Nanobody variants against the HicA toxin of Piscirickettsia salmonis

The target is a HicA family toxin from a type II toxin-antitoxin system of Piscirickettsia salmonis, and the binder is a nanobody (VHH), numbered sequentially along its chain. The structures here are modeled rather than measured, so every effect on binding is a prediction.

Target sequence: MWFLLLSDKLDYNINIVTELMPISGKSVIRQLEKYGWKHTRTSGSHHIMKKQGLPPISVPVHANRDLGRGILKKIEKATGVTFE

Starting nanobody: QVQLQESGGGLVQAGGSLRLSCAASGSNVSKYDRTWYRQAPGKQREWVATMMFDNEAFYASSVEGRFTLSRDNAKNTVYLQMNSLKPEDTAVYYCNLSRGADEYWGQGTQVTVSS

The predicted pose of the binder on its target:
């Protein structure tokens, strides 16, 4: 039973390390602009970004709050940008 | 739970037209962006067009001027009107619904353009 508890703690610690570099929607937008994405407009809390040849993307911005992991991974896949 | 269905594919001669439908149902479907992709055999999936949740439309350069997105809010359906079809437009067309981390894909509809 110790093995199962230790395995759960290791998985938890791995997830904590993965989350040590959280990033806000504002920071994602700034980084995307460095890679040739342009902010075209805002609709509610969503900032619409466009780059030639790729689908537009929507980046939610809620003050300085960090994006959820799922949204961030989806943006990374869609853009090919690794955020820091 | 969100559900979607594509329809409207078929066989058409070059220069012809087809209209694809992406019908959606479920909670908050009007808040989703709707994107058409296509994939020909042996090729990577290719972006075609996106209708943002607020109705702005974006097109790949290969289809701009020939393809037009529209929406029927009463039916929760986005249409892709495809005109001046070319053999290189032959592919399976997929509709994607996306909102934040949520994403749904249809099973696709075949479009075949004969020369």
């Amino acid at each position: 039973m110790w093995f199962l508890l230790l395995s759960d703690k290791l998985d938890y610690n791995i997830n904590i390390v993965t989350e040590l570099m959280p990033i806000s929607g504002k920071s994602v937008i700034r980084q995307l602009e460095k890679y040739g994405w342009k902010h075209t407009r805002t609709s509610g809390s969503h900032h619409i970004m466009k780059k030639q040849g790729l689908p537009p993307i929507s980046v939610p911005v809620h003050a300085n709050r960090d994006l959820g992991r799922g949204i961030l991974k989806k943006i990374e896949k869609a853009t090919g940008v690794t955020f820091e | 739970q969100v559900q979607l269905q594509e329809s409207g594919g078929g066989l058409v001669q070059a220069g012809g037209s087809l209209r694809l439908s992406c019908a959606a149902s479920g909670s908050n479907v009007s808040k989703y962006d709707r994107t058409w992709y296509r994939q020909a055999p042996g090729k990577q999936r290719e972006w075609v067009a996106t209708m943002m949740f607020d109705n702005e439309a974006f097109y790949a350069s290969s289809v701009e001027g020939r393809f037009t997105l529209s929406r029927d809010n009463a039916k929760n359906t986005v249409y892709l009107q495809m005109n001046s079809l070319k053999p290189e437009d032959t592919a399976v067309y997929y509709c994607n619904l996306s909102r934040g981390a949520d994403e749904y894909w249809g099973q696709g509809t075949q479009v075949t353009v004969s020369s």

The site spans three parts of the target: strands carrying R41, S43, H46, I48 and K50, a loop from G53 to P56, and a helical stretch around G70, I71 and K74. In the starting design, the binder's CDR2 lies across the strands, its framework W47 rests against the loop, and its CDR3 meets the helix. Each variant is built on the baseline, the best design up to that point, and compared with it. Mutations always name binder residues.

Variant 1. If E56V/A101V is introduced into the binder, binding is predicted to improve. In CDR2, V56 gives up the glutamate's salt bridge to target R41 but stays against that side chain. In CDR3, V101 touches target G70 and I71 as alanine did, and binder F58 gains contact with target I48. Better nonpolar fit may outweigh the lost charge pair, though neither mutation is tested alone. This becomes the baseline.

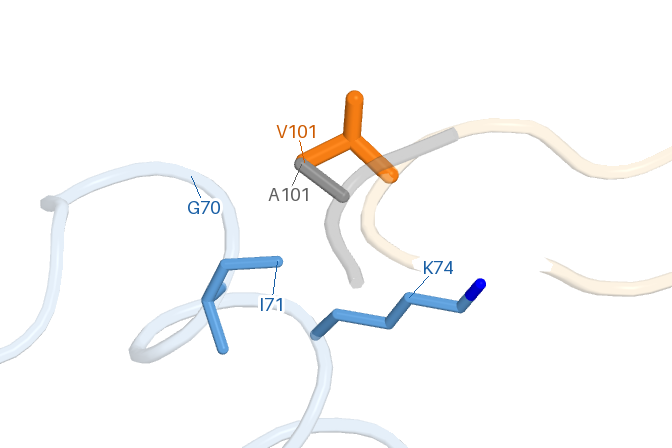
A101V beside target G70, I71 and K74, with the old side chain in gray, the new one in orange and target residues in blue. In every panel, a dashed line is a polar contact in that particular model; the text counts only contacts that most of the models share.

Variant 2. Engineered into the baseline, T50Q/G100S loosens predicted binding sharply. Q50 in CDR2 still meets target P56, and S100 in CDR3 keeps the backbone hydrogen bond to target K74. Binder F58 slips off target I48, but that hardly explains so large a drop. The baseline stands.

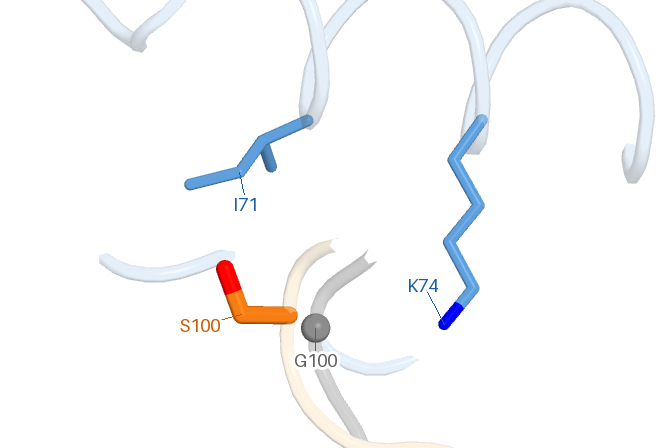
G100S with target I71 and K74.

Variant 3. The thing to know about F53S/D54H is that it greatly weakens the modeled interaction. Serine lacks the ring that F53 lays against target S43 and H46, and makes no lasting contact. Histidine loses the salt bridge from D54 to target R41 and its hydrogen bond to S43, which it now only grazes. Stripping both CDR2 neighbors of their hold on the strands is the likely cost, and the pair is dropped.

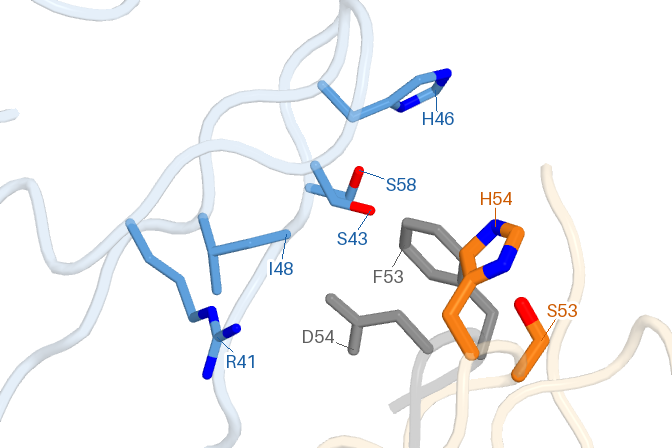
D54H and F53S with target R41, S43, H46, I48 and S58.

Variant 4. Once N55G/S98D is in place, the binder is expected to bind more tightly. Position 55 in CDR2 has no regular target contact before or after. In CDR3, S98 only hydrogen-bonds to target K74, whereas D98 lies against it, makes a backbone hydrogen bond and forms a salt bridge with target K77. Binder E103 also pairs with K77, while G100 and V101 lose their hold on the helix. Acidic groups plausibly suit these lysines, though glycine could also ease the CDR2 turn. Both mutations join the baseline.

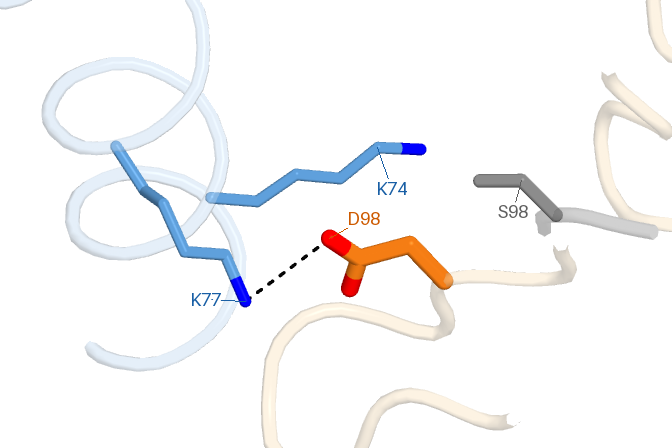
S98D with target K74 and K77.

Variant 5. When T50I/V56T is introduced, the computed complex is weaker. I50 still meets target P56, and T56 adds a hydrogen bond to target R41. However, binder F53 leaves target S43 and I48, and W47 leaves target G53. New contacts, including a salt bridge from binder D33 to target K74, apparently fail to make up for this, and neither mutation is kept.

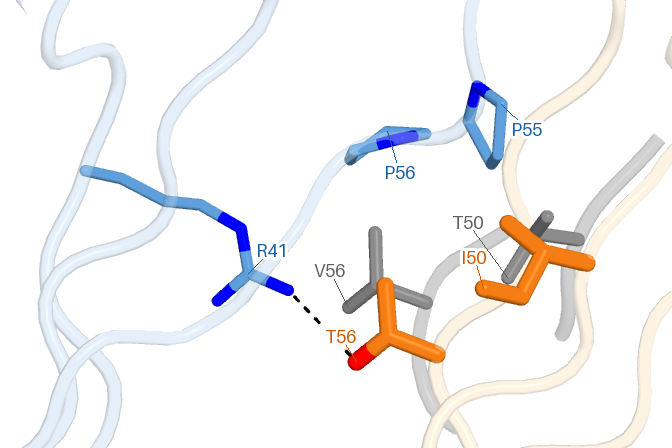
T50I and V56T with target R41, P55 and P56.

Variant 6. If V56I/D98T is introduced, predicted binding weakens. I56 sits against target R41 much as valine does. The uncharged T98 only brushes target K74, and both D98's and E103's salt bridges to target K77 disappear. Binder G100 and V101 regain their earlier helix contacts, seemingly a poor trade, so the baseline stays.

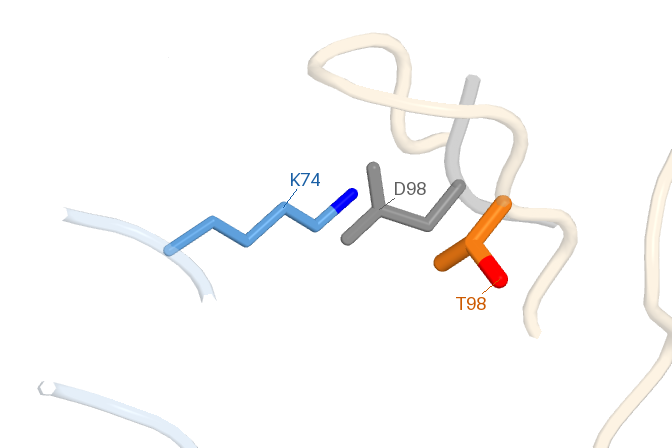
D98T near target K74, with the old binder laid onto the new pose.

Variant 7. Built into the baseline, D54W/V101T loosens modeled binding severely. Tryptophan spreads over target S43, H46, I48 and S58 and hydrogen-bonds to S43, but cannot form the salt bridge to R41. Binder M52 loses target I48 and F53 loses S43, suggesting that the big ring displaces its neighbors. Position 101 skims target G70 either way. The variant is set aside.

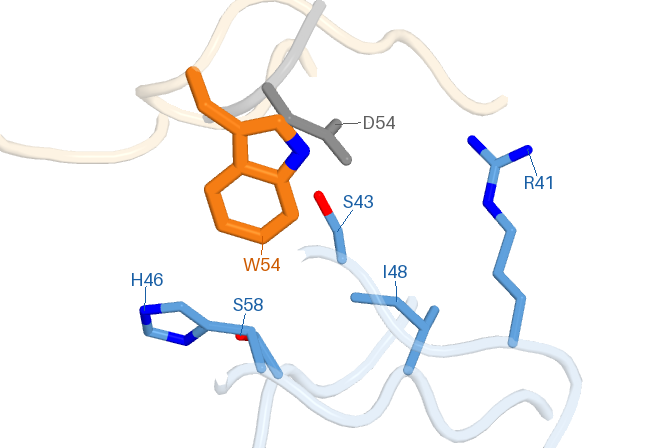
D54W with target R41, S43, H46, I48 and S58.

Variant 8. With V56T/G100R, the predicted interaction is much weaker. T56 stays against target R41. R100 reaches target I71, where glycine only skirts the helix, but binder D98 loses its salt bridge to K77 and F53 loses I48. A long, positive side chain may fit poorly beside the target's lysines. The baseline is unchanged.

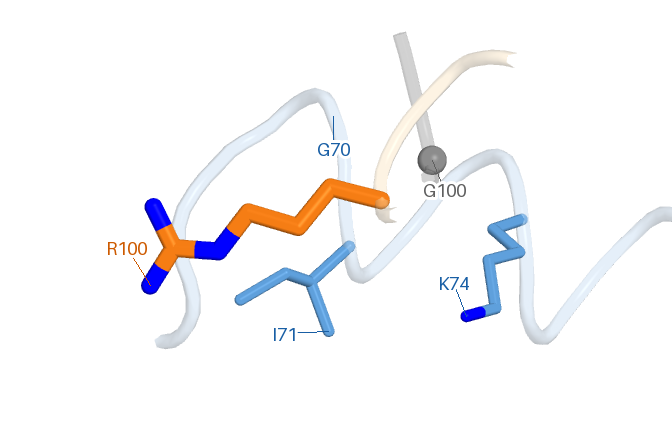
G100R with target G70, I71 and K74.

Variant 9. Once T50F/F53Y is made, the binder is expected to bind far more loosely. In the baseline, T50 touches target P56 and F53 covers S43, H46 and I48. Both mutations add bulk to CDR2, but the model cannot place this variant reliably, so crowding is only a guess. It goes no further.

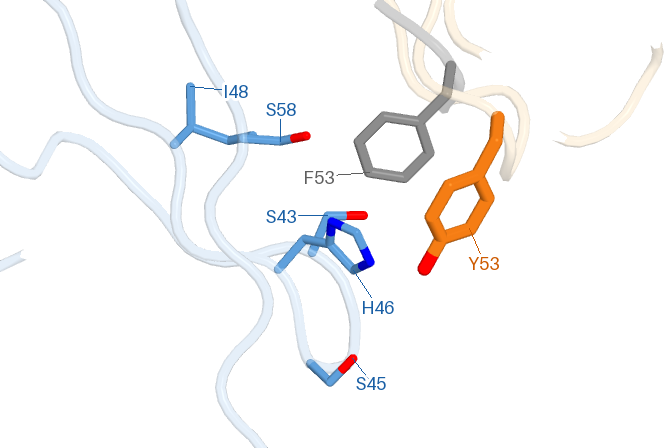
F53Y with target S43, S45, H46, I48 and S58.

Variant 10. When M52F/F58R is introduced, the complex is predicted to be far weaker. Both original CDR2 residues touch target I48 and P56, and F58 also meets K50. A rigid ring replaces a flexible methionine, and arginine brings positive charge toward K50. Either could hurt, but the pose is too uncertain to tell, and both are discarded.

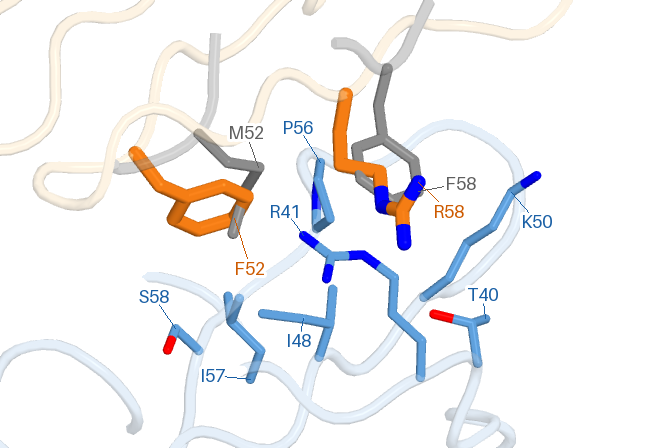
F58R and M52F with target T40, R41, I48, K50, P56, I57 and S58.

Variant 11. If D33S/D54F is introduced, modeled binding falls steeply. D33 in CDR1 has only a glancing contact with target K74, which serine loses. F54 lies against target S43 and I48 without the aspartate's salt bridge or hydrogen bond, and binder M52 and F53 both lose I48. As with tryptophan, a ring here seems to compete with its neighbors. The baseline holds.

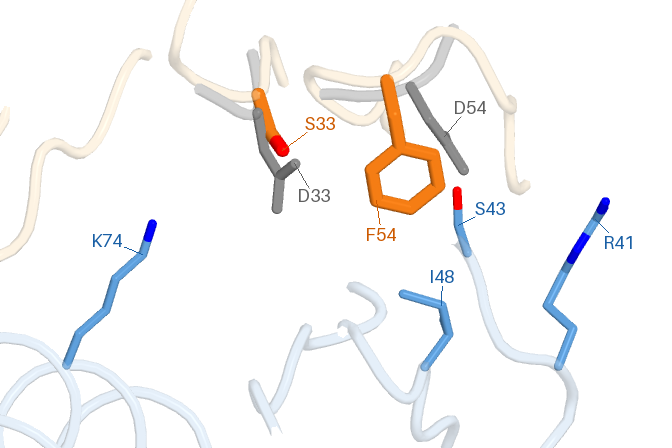
D54F and D33S with target R41, S43, I48 and K74.

Variant 12. Engineered into the baseline, T50L/G100Y greatly loosens predicted binding. L50 keeps contact with target P56, and Y100 settles against target K74. Yet binder W47 loses target G53 and F53 loses S43 and I48, the same losses seen in the variant carrying T50I. This suggests that a larger residue at 50 shifts the binder, although Y100 may share the blame. Neither is retained.

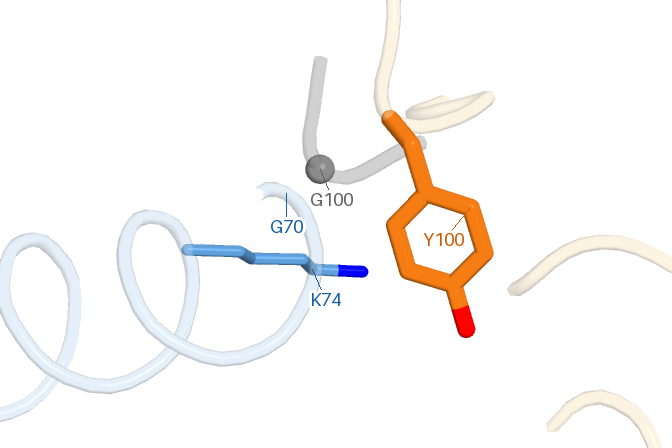
G100Y with target G70 and K74.

Variant 13. The thing to know about F53Y/F58L is that it weakens the computed interaction substantially. It adds a hydroxyl to the ring over target S43, H46 and I48, and removes the ring beside target K50 and P56. No dependable pose emerges, so contacts offer no explanation. F53Y is shared with variant 9, which makes it suspect without isolating it. The baseline remains.

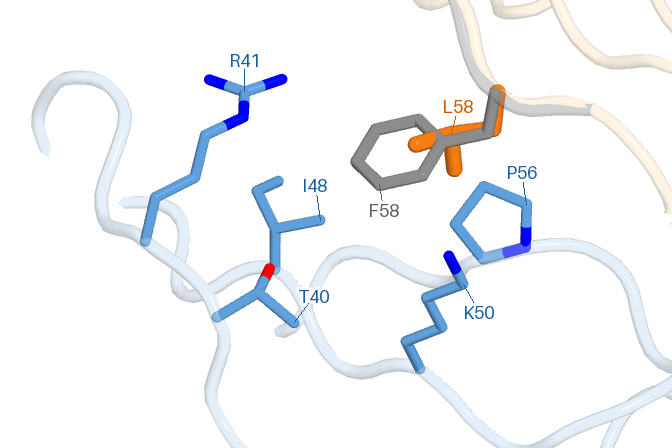
F58L with target T40, R41, I48, K50 and P56, the variant laid onto the earlier design's pose.

Variant 14. Once F58Y/D98S is in place, the binder is predicted to bind about as before. Y58 keeps target K50 and P56 and trades contact with I48 for a hydrogen bond to R41. S98 hydrogen-bonds to target K74, and the salt bridges to K77 vanish as binder G100 and V101 return to the helix. Gains and losses may cancel, and the baseline is kept.

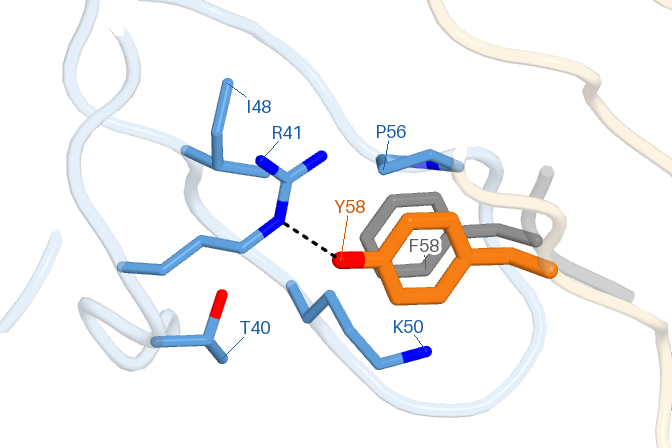
F58Y with target T40, R41, I48, K50 and P56.

Variant 15. When D54L/V56L is introduced, the modeled complex is weaker. L54 touches target H46 in place of the polar links to R41 and S43. L56 reaches target I48 as well as R41, while binder F53 loses S43 and I48. Added nonpolar contact again seems a poor substitute for the aspartate, and the pair is left behind.

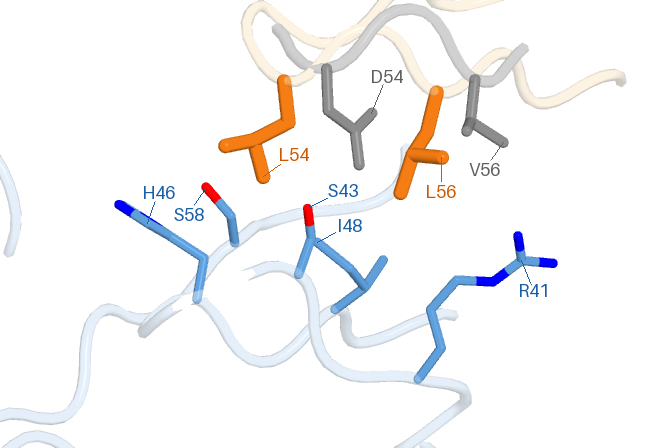
D54L and V56L with target R41, S43, H46, I48 and S58.

Variant 16. If V56A/G100P is introduced, binding is expected to weaken markedly. The shorter A56 scarcely reaches target R41, and P100, like glycine, only skims the helix. Binder D98 gains a salt bridge to target K74 but loses its backbone hydrogen bond there and its bridge to K77. Proline's constrained backbone may reshape CDR3. The baseline stands.

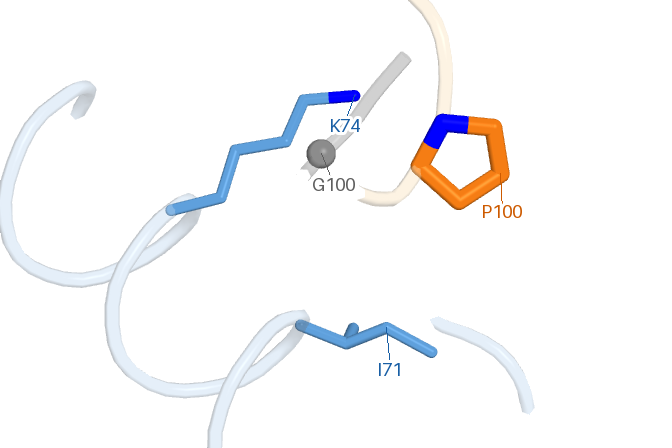
G100P near target I71 and K74, with the old binder laid onto the new pose.

Variant 17. Placed in the baseline, F53S/E103D loosens predicted binding. Serine again gives up the ring's contacts with target S43, H46 and I48. In CDR3, D103 keeps the charge but appears too short for the salt bridge to target K77, and binder D98 loses its backbone hydrogen bond to K74. Both ends of the interface suffer, and neither mutation is kept.

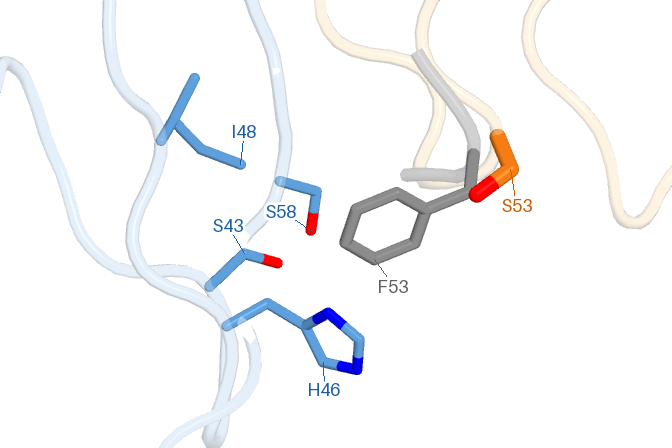
F53S with target S43, H46, I48 and S58.

Variant 18. The thing to know about F58D/D98Y is that it strengthens the predicted interaction. D58 gives up target I48 but stays against K50 and P56 and adds a salt bridge to K50. Y98 exchanges the aspartate's polar links for contact with target K74 and K77, probably using the lysines' long carbon chains, while binder E103 still pairs with K77. Either mutation could supply the gain, and both enter the baseline.

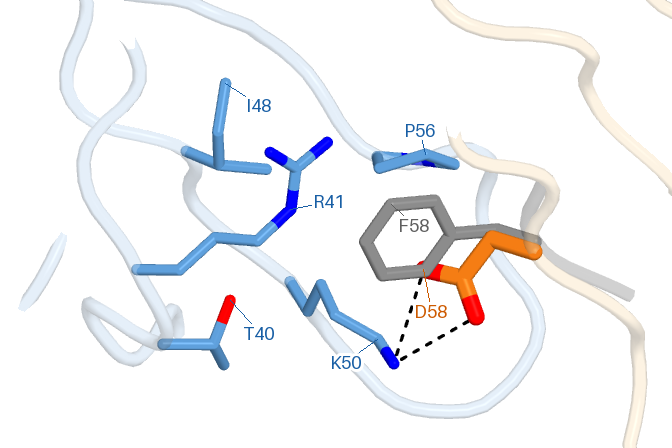
F58D with target T40, R41, I48, K50 and P56.

Variant 19. Once V56E/D58F is made, the binder is modeled to bind more loosely. These reversions restore E56's salt bridge to target R41 and F58's contact with I48, but remove the bridge to K50. Binder D54 also stops lying against target S43, while D33 pairs with K74. With Y98 unchanged, V56 and D58 together appear preferable to the original pair, so they stay.

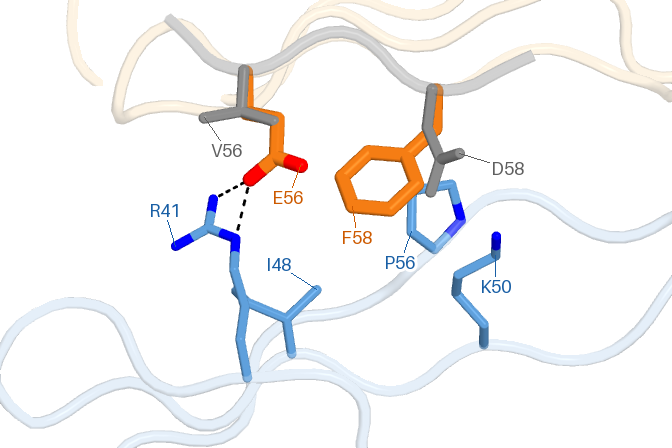
D58F and V56E with target R41, I48, K50 and P56.

The best design overall is variant 18, which differs from the start by N55G/E56V/F58D/S98Y/A101V. It is predicted to bind far better than the starting nanobody, and its interface is modeled with confidence.

Final nanobody: QVQLQESGGGLVQAGGSLRLSCAASGSNVSKYDRTWYRQAPGKQREWVATMMFDGVADYASSVEGRFTLSRDNAKNTVYLQMNSLKPEDTAVYYCNLYRGVDEYWGQGTQVTVSS

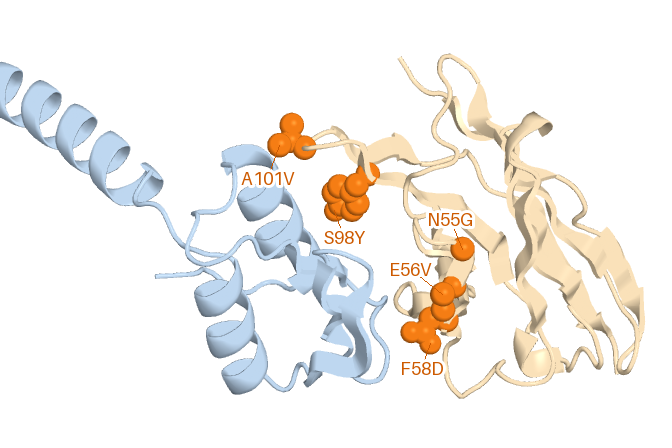
The whole final complex, with the target in pale blue, the binder in pale orange and side chains that differ from the start as orange spheres.

The predictions favor a binder that meets this target's basic residues with well-placed acids: D54 for target R41 and S43, D58 for K50, and E103 for K77. Between them it needs close, largely nonpolar contact. Binder F53 covers target S43, H46 and I48, M52 spans I48 and P56, and T35, Y37, W47 and T50 cradle the loop around P55 and P56. Valine is favored at 56, beside R41, even though glutamate can form a salt bridge there. Position 98 does best with a side chain that engages both target K74 and K77, whether by charge, as aspartate does, or by broad contact, as tyrosine does.

Because mutations come in pairs, the cautions rest on recurring patterns. The predictions argue against enlarging T50, replacing F53 with serine or tyrosine, exchanging D54 for a ring or a nonpolar residue, and putting serine, arginine, tyrosine or proline in place of G100. Above all, they disfavor added bulk that wins new contacts while unseating M52 and F53 from the target's strands.